# Changing an antibody Fv against a Bacillus YARHG domain-containing protein

The target is a YARHG domain-containing protein from an unclassified Bacillus.

Target sequence: MFDYIESTNSYLLPHSDVIKLSESELTSFNIDELRLARNEIFARNGYVFKSDDLESYFAEKTWYYPDPYYDGSLNNVEEYNVKLIENLEELY

Starting Fv, numbered sequentially along its heavy (H:) and light (L:) chains: VH: EVQLVQSGAEVKKPGASVKVSCKASGYTFTDYYFHWVRQAPGQGLEWMGRIDFDFGTPNYAQKFQGRVTMTRDTSISTAYMELSRLRSDDTAVYYCARRQLVYWGQGTLVTVSS VL: QSVLTQPPSVSEAPRQRVTISCSGSSSNDDLVFFHWYQQLPGKAPKLLIYYPGQRAAGVSDRFSGSKSGTSASLAISGLQSEDEADYYCAAFDLDLNVWVFGGGTKLTVL

In silico complex, binder last:
């Protein structure tokens, strides 16, 4: 078991780029956390945010490296996870 | 209180088109989808597709691809479903729904008679 | 395309418990958000249960839902004559990006 450093540098969904999530893993997330978690999948790839709140949130993360050439494309696992989260957000 | 109010019943001939409307009222919108579901007489429920209300991007069930068009007018909180090249087996009650099919309209009977 | 299989009919005596199943095919691991609807004769469908097994507002606690893998179950306890209806499950197929309805189950209270 690894000890993780608790900080503003942590991921909400540490494996969202390699493991398909289950709906049960998301049941504890509120609407704001779901929005952040979905956008974190894009932030891992360097997405440049226009929303001030998203830009501020991800700018604090040491793993976030904005890439203005990133076109928003996702791998198959990331696409699955974005669809899952996006559709769960619809309930709110 | 969420309400979805649909347009009235329609009678059409084979080969025609029908356009059904669905107006949402009584709550703050989530920014996601209007869904369309139909039910032929004596049959089960059939999902037709959905439209992203903010971006206007539709996603259609394969069965209806090429015959269905879903649109919306955000200024009046209204979604539309148009089904073309109608056949007698398109006779059904057409429902709109929102929030993962949680809220449903009252249904619109479309009768296609030859 | 995805298929959700329900028994065509079930029956049970008043005040007893019935379970209605809803099964995805073994090859479809991407079914999520199982919902259950009651449809009384001549009426629009009414939501009973939505993900993650929550009862819709105003629905009696006699109705409960559960999920295991790609299968879901609706349980109705304390059966009453007014529970006679058609019951539909629905789920979202994340791979195909579509909602799917089961074929429906007619409940008879004998």
């Amino acid at each position: 078991m690894f000890d993780y450093i608790e900080s503003t540098n942590s991921y909400l969904l540490p494996h969202s780029d390699v493991i398909k999530l289950s709906e049960s893993e998301l049941t504890s997330f509120n609407i704001d956390e779901l929005r952040l978690a979905r956008n974190e999948i894009f932030a891992r790839n360097g997405y440049v945010f226009k929303s001030d709140d998203l830009e501020s949130y991800f700018a604090e993360k040491t793993w976030y490296y904005p890439d203005p050439y990133y076109d928003g494309s996702l791998n198959n696992v990331e696409e699955y996870n974005v669809k899952l989260i996006e559709n769960l957000e619809e309930l709110y | 209180e969420v309400q979805l109010v649909q347009s009235g019943a329609e009678v059409k001939k084979p080969g025609a088109s029908v356009k059904v409307s669905c107006k949402a009222s009584g709550y703050t919108f989530t920014d996601y989808y209007f869904h369309w579901v139909r039910q032929a007489p004596g049959q089960g429920l059939e999902w037709m597709g959905r439209i992203d209300f903010d971006f206007g991007t539709p996603n259609y069930a394969q069965k209806f691809q090429g015959r269905v068009t879903m649109t919306r007018d955000t200024s009046i909180s209204t979604a539309y479903m148009e089904l073309s090249r109608l056949r007698s087996d398109d006779t059904a009650v057409y429902y709109c729904a929102r929030r993962q099919l949680v809220y449903w309209g009252q249904g619109t009977l479309v009768t296609v008679s030859s | 395309q995805s298929v959700l299989t329900q028994p065509p009919s079930v029956s049970e005596a008043p005040r007893q418990r019935v379970t209605i199943s809803c099964s995805g095919s073994s090859s479809n691991d991407d079914l999520v958000f199982f919902h259950w609807y009651q449809q009384l004769p001549g009426k629009a469908p009414k939501l009973l249960i939505y993900y993650p097994g929550q009862r819709a507002a105003g629905v009696s606690d006699r109705f409960s839902g559960s999920k295991s893998g790609t299968s879901a179950s609706l349980a109705i306890s304390g059966l009453q004559s007014e529970d006679e209806a058609d019951y539909y499950c629905a789920a979202f197929d994340l791979d195909l990006n579509v909602w799917v309805f089961g074929g429906g189950t007619k409940l008879t209270v004998l």

All structures and binding outcomes here are computed predictions, not laboratory measurements.

(1) Were the binder to take on H:Y33N/L:N97L, the predicted result would be a large loss of binding against the starting design, which remains the reference. H:Y33 in CDR-H1 rests against target E90, and L:N97 in CDR-L3 grazes target N87. The variant cannot be placed reliably on the target, and either change could be responsible.

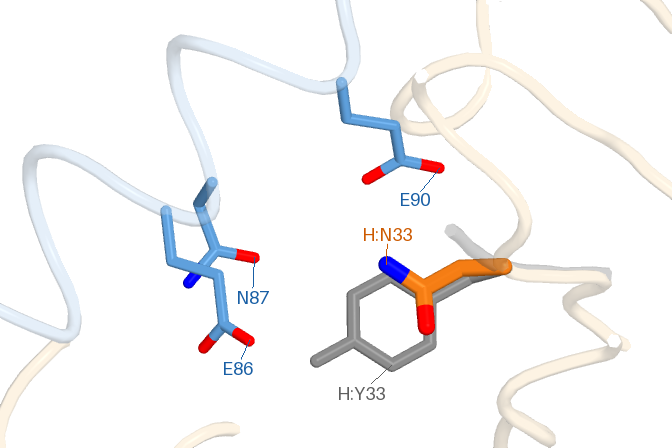
H:Y33N near target E86, N87 and E90, with the old side chain gray, the new one orange and target residues blue. Each close-up shows one of several predicted models, with close polar atoms joined by dashes; the description keeps to bonds found in a majority of the models.

(2) The H:Q100I/L:L94R variant is predicted to lose much of its affinity. H:Q100 in CDR-H3 hydrogen-bonds to the backbone of target N87 and lies against E90 and L91, while L:L94 in CDR-L3 sits among target Y80, K83 and L84. No dependable complex emerges. Isoleucine cannot make side-chain hydrogen bonds, and arginine brings positive charge toward K83, so both changes may hurt.

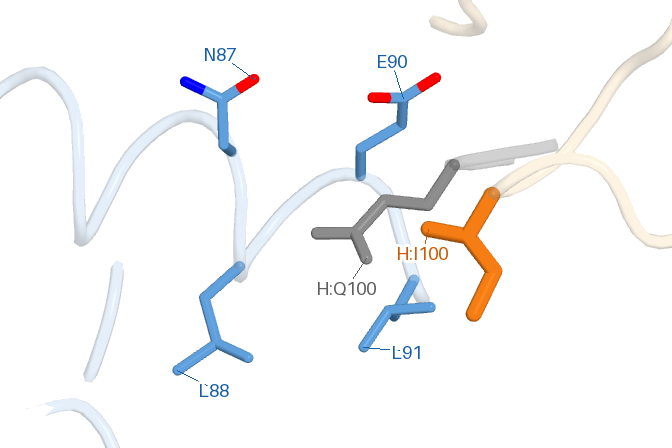
H:Q100I with target N87, L88, E90 and L91.

(3) With H:R50P/L:F33M under evaluation, the modelled binder is far looser than the reference. H:R50 in CDR-H2 hydrogen-bonds to target N87, and L:F33 in CDR-L1 covers target E23, L84, N87 and L88. The new contacts are uncertain. Proline cannot donate that hydrogen bond and may distort the backbone, but its effect is not separated from the methionine's.

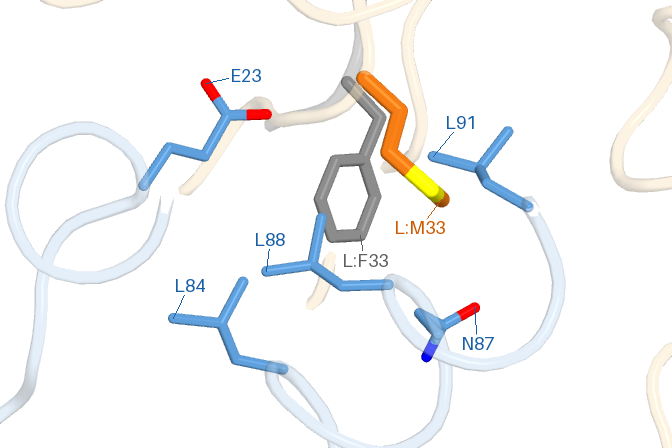
L:F33M with target E23, L84, N87, L88 and L91.

(4) The expectation is that L:V32R/L:L94Y greatly weakens binding. L:V32 in CDR-L1 touches target E23 and shares target L84 with L:L94. Two bulkier residues may crowd this patch, although the variant yields no reliable structure to confirm it.

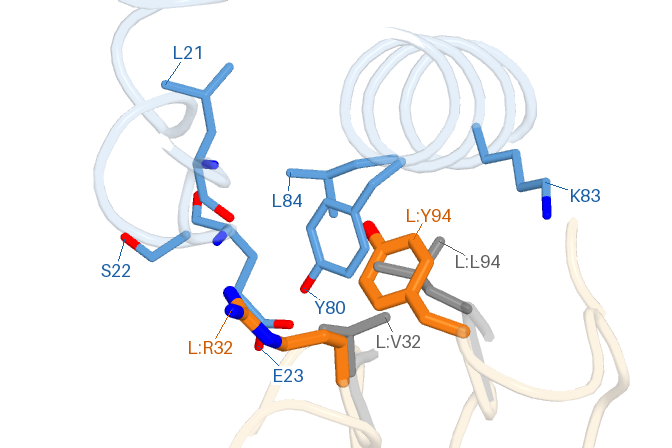
L:V32R and L:L94Y with target E23, Y80, K83 and L84.

(5) The binder is changed by L:F92S, and predicted binding is impaired. The ring of L:F92 in CDR-L3 leans on target N87. The variant's placement is uncertain, but serine is probably too small to supply that surface or to support the loop in the same way.

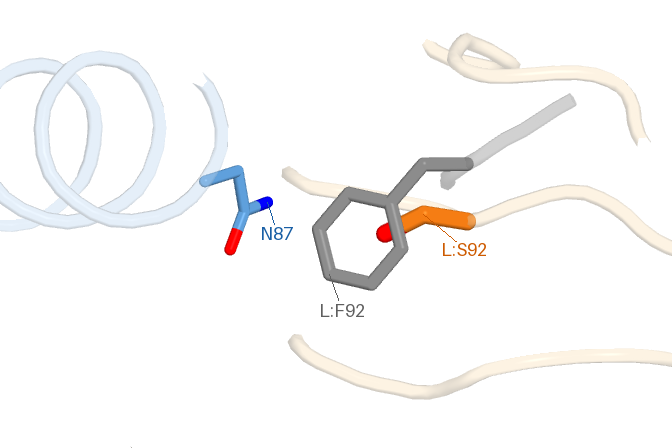
L:F92S beside target N87.

(6) Were the binder to adopt L:L94F, a large loss of binding would be expected. This change stands alone, so the leucine facing target Y80, K83 and L84 matters in itself. No trustworthy arrangement is found for phenylalanine. Since both residues are hydrophobic, size or shape is the likelier problem.

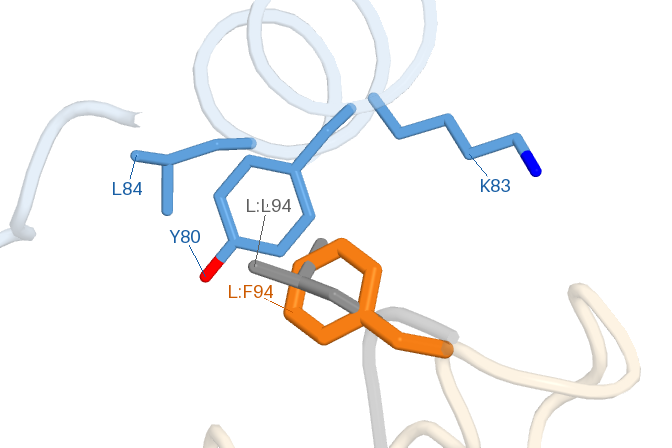
L:L94F with target Y80, K83 and L84.

(7) The H:Y32N variant is predicted to gain affinity and becomes the reference. In CDR-H1, tyrosine lies against target E89 and E90, whereas asparagine makes no lasting contact. Losing contacts does not itself explain the gain. Possibly a bulky ring is a poor neighbour for two glutamates that prefer to stay hydrated.

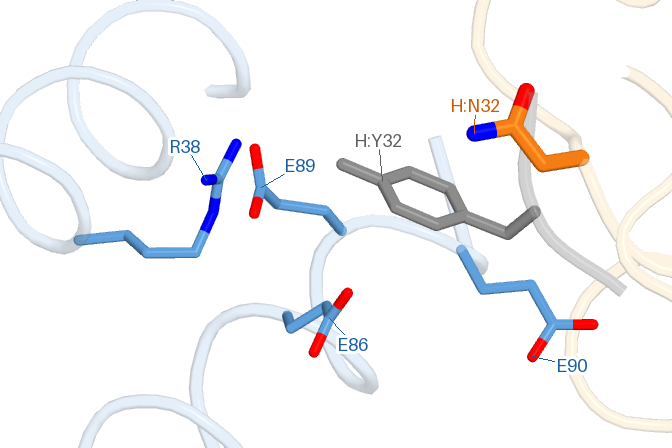
H:Y32N with target R38, E86, E89 and E90.

(8) Here L:N97F is evaluated, and the computed binding is far looser than that of the reference. The asparagine only brushes target N87, yet replacing it leaves no convincing complex. Together with the earlier paired L:N97L, this suggests that the position tolerates hydrophobic side chains poorly.

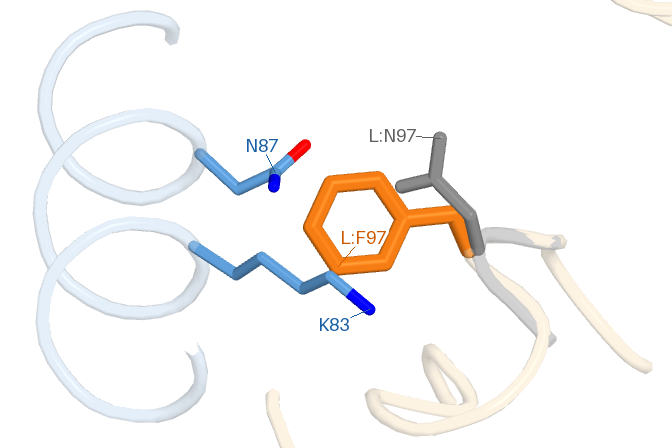
L:N97F with target K83 and N87.

(9) The prediction is that H:R99Y sharply weakens binding. H:R99 in CDR-H3 hydrogen-bonds to the backbone of target L91. Where tyrosine would sit is unresolved, but its rigid, neutral ring probably cannot reach that backbone as the flexible arginine does.

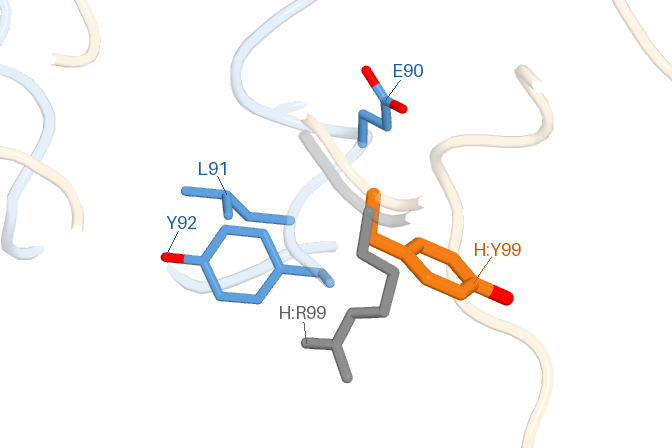
H:R99Y with target E90, L91 and Y92.

(10) The binder receives L:F33L/L:D95I, and modelled binding is enhanced, so both changes join the reference. L:L33 keeps the backbone hydrogen bond to target E23 and the contacts with N87 and L88, while trading L84 for L91. In CDR-L3, L:D95 scarcely reaches target K83, whereas L:I95 rests on target Y80. Elsewhere, hydrogen bonds form from the H:N32 backbone to target E90, from H:Q100 to target N87 and from L:D30 to target Y80. Target E90 loses its salt bridge with H:R50 and its hydrogen bonds with H:H35 and the H:Q100 backbone. The interface seems to resettle, and neither change can take the credit alone.

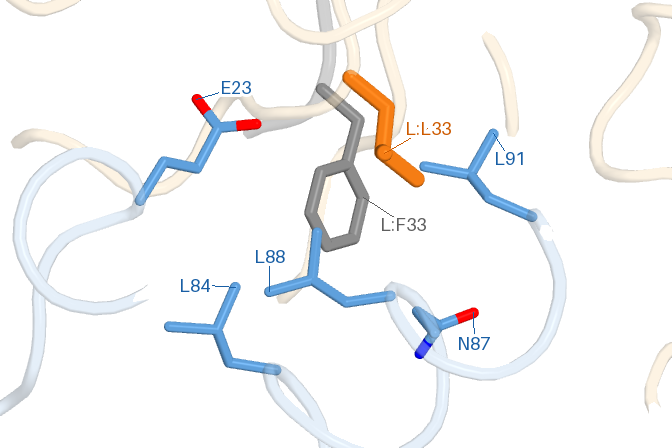
L:F33L with target E23, L84, N87, L88 and L91.

(11) Were H:T30D/L:L94T introduced, the computed result would be a steep loss of binding. H:T30 in CDR-H1 hydrogen-bonds to the backbone of target Y92. L:L94 still nestles against target Y80, K83 and L84, and now also bonds to K83 through its backbone. The variant has no reliable placement. Aspartate may be unwelcome near the target's acidic end, and threonine may be too short to replace leucine.

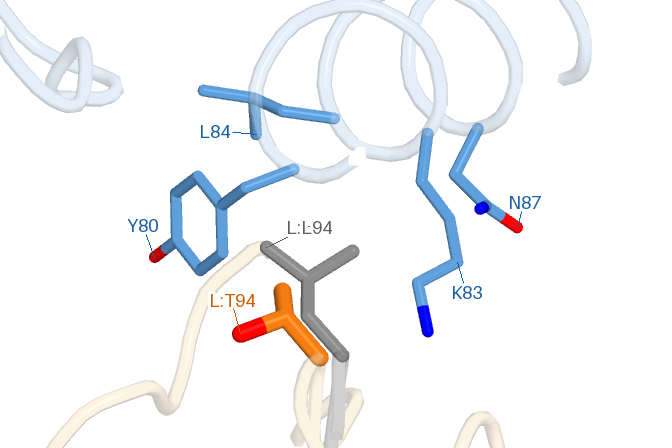
L:L94T with target Y80, K83, L84 and N87.

(12) The L:P52L/L:N97D variant is expected to gain affinity and is carried forward as the reference. In CDR-L2, proline's faint contact with target T27 gives way to leucine lying against target E23. L:D97 turns a glancing contact with target K83 into a salt bridge, and the L:I95 backbone gains a hydrogen bond to the same lysine. Both the packing and the charge pairing plausibly contribute.

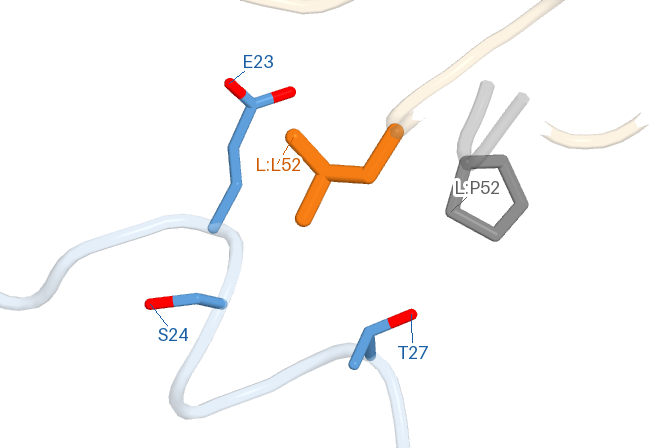
L:P52L with target E23, S24 and T27.

(13) When L:I95Y is evaluated, the binder is predicted to be about as tight as the reference, which keeps its isoleucine. Both residues hydrogen-bond to target K83 through the backbone, which may explain why exchanging the side chain matters little.

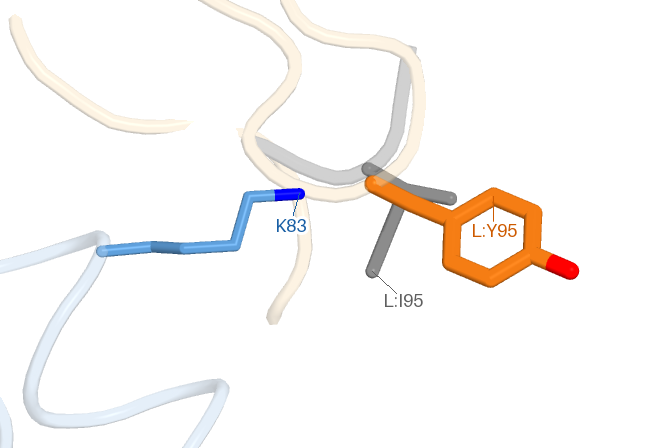
L:I95Y beside target K83.

(14) The expectation is that H:Y33F leaves binding about unchanged, and it is not kept. Either ring lies against target E90, suggesting that the hydroxyl is dispensable. H:F29 picks up a contact with target I31, while H:T30 loses its hydrogen bond to the backbone of target Y92.

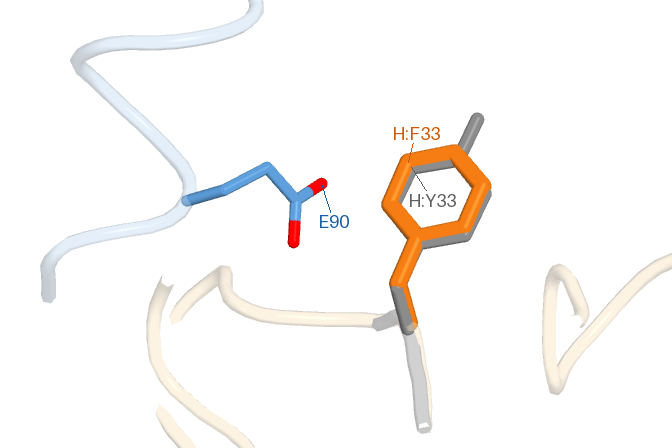
H:Y33F beside target E90.

(15) The binder is changed by H:Y33F/L:D97E, with essentially no net effect on predicted binding, so the reference stands. H:F33 still meets target E90, and L:E97 preserves the salt bridge to target K83 while also resting against it. Negative charge appears to matter more here than side-chain length.

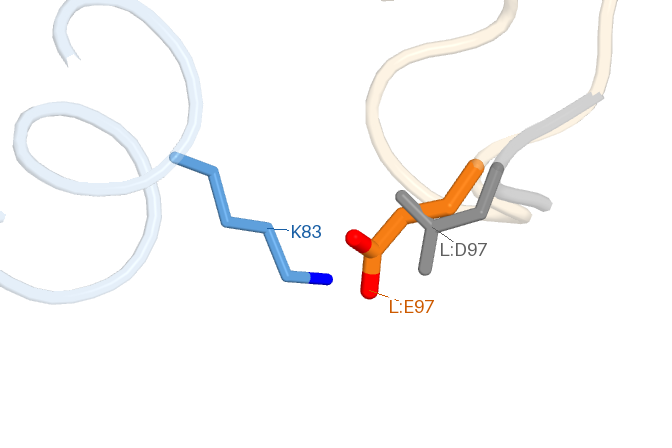
L:D97E beside target K83.

The best design overall is variant 12, which carries H:Y32N/L:F33L/L:P52L/L:D95I/L:N97D. It is predicted to bind far better than the starting Fv, with a confidently modelled interface.

Final sequence: VH: EVQLVQSGAEVKKPGASVKVSCKASGYTFTDNYFHWVRQAPGQGLEWMGRIDFDFGTPNYAQKFQGRVTMTRDTSISTAYMELSRLRSDDTAVYYCARRQLVYWGQGTLVTVSS VL: QSVLTQPPSVSEAPRQRVTISCSGSSSNDDLVLFHWYQQLPGKAPKLLIYYLGQRAAGVSDRFSGSKSGTSASLAISGLQSEDEADYYCAAFDLILDVWVFGGGTKLTVL

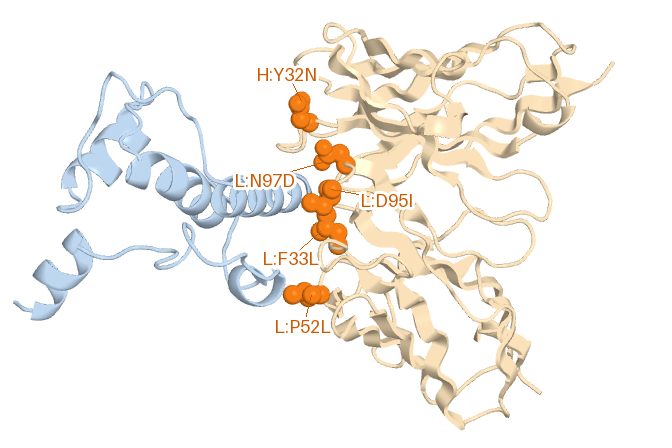
The whole final complex, with the target pale blue, the binder pale orange and the side chains that differ from the start as orange spheres.

The predictions favor a binder that covers the target's helical surface from Y80 to L91, together with target E23. On the light chain, they favor leucine at L:94 against target Y80, K83 and L84, and phenylalanine over serine at L:92 against target N87. An acidic residue at L:97 suits target K83. Aliphatic residues at L:33, L:52 and L:95 also accompany gains, although these, like the acid, arrive only in paired changes.

On the heavy chain, the predictions favor keeping the hydrogen-bonding H:R99 and, on evidence from paired changes, H:Q100 and H:T30. Either tyrosine or phenylalanine serves at H:33 against target E90, while asparagine is preferred to tyrosine at H:32.

The clearest changes to avoid are phenylalanine at L:94 or L:97, tyrosine at H:99 and serine at L:92, since each lowers predicted binding on its own.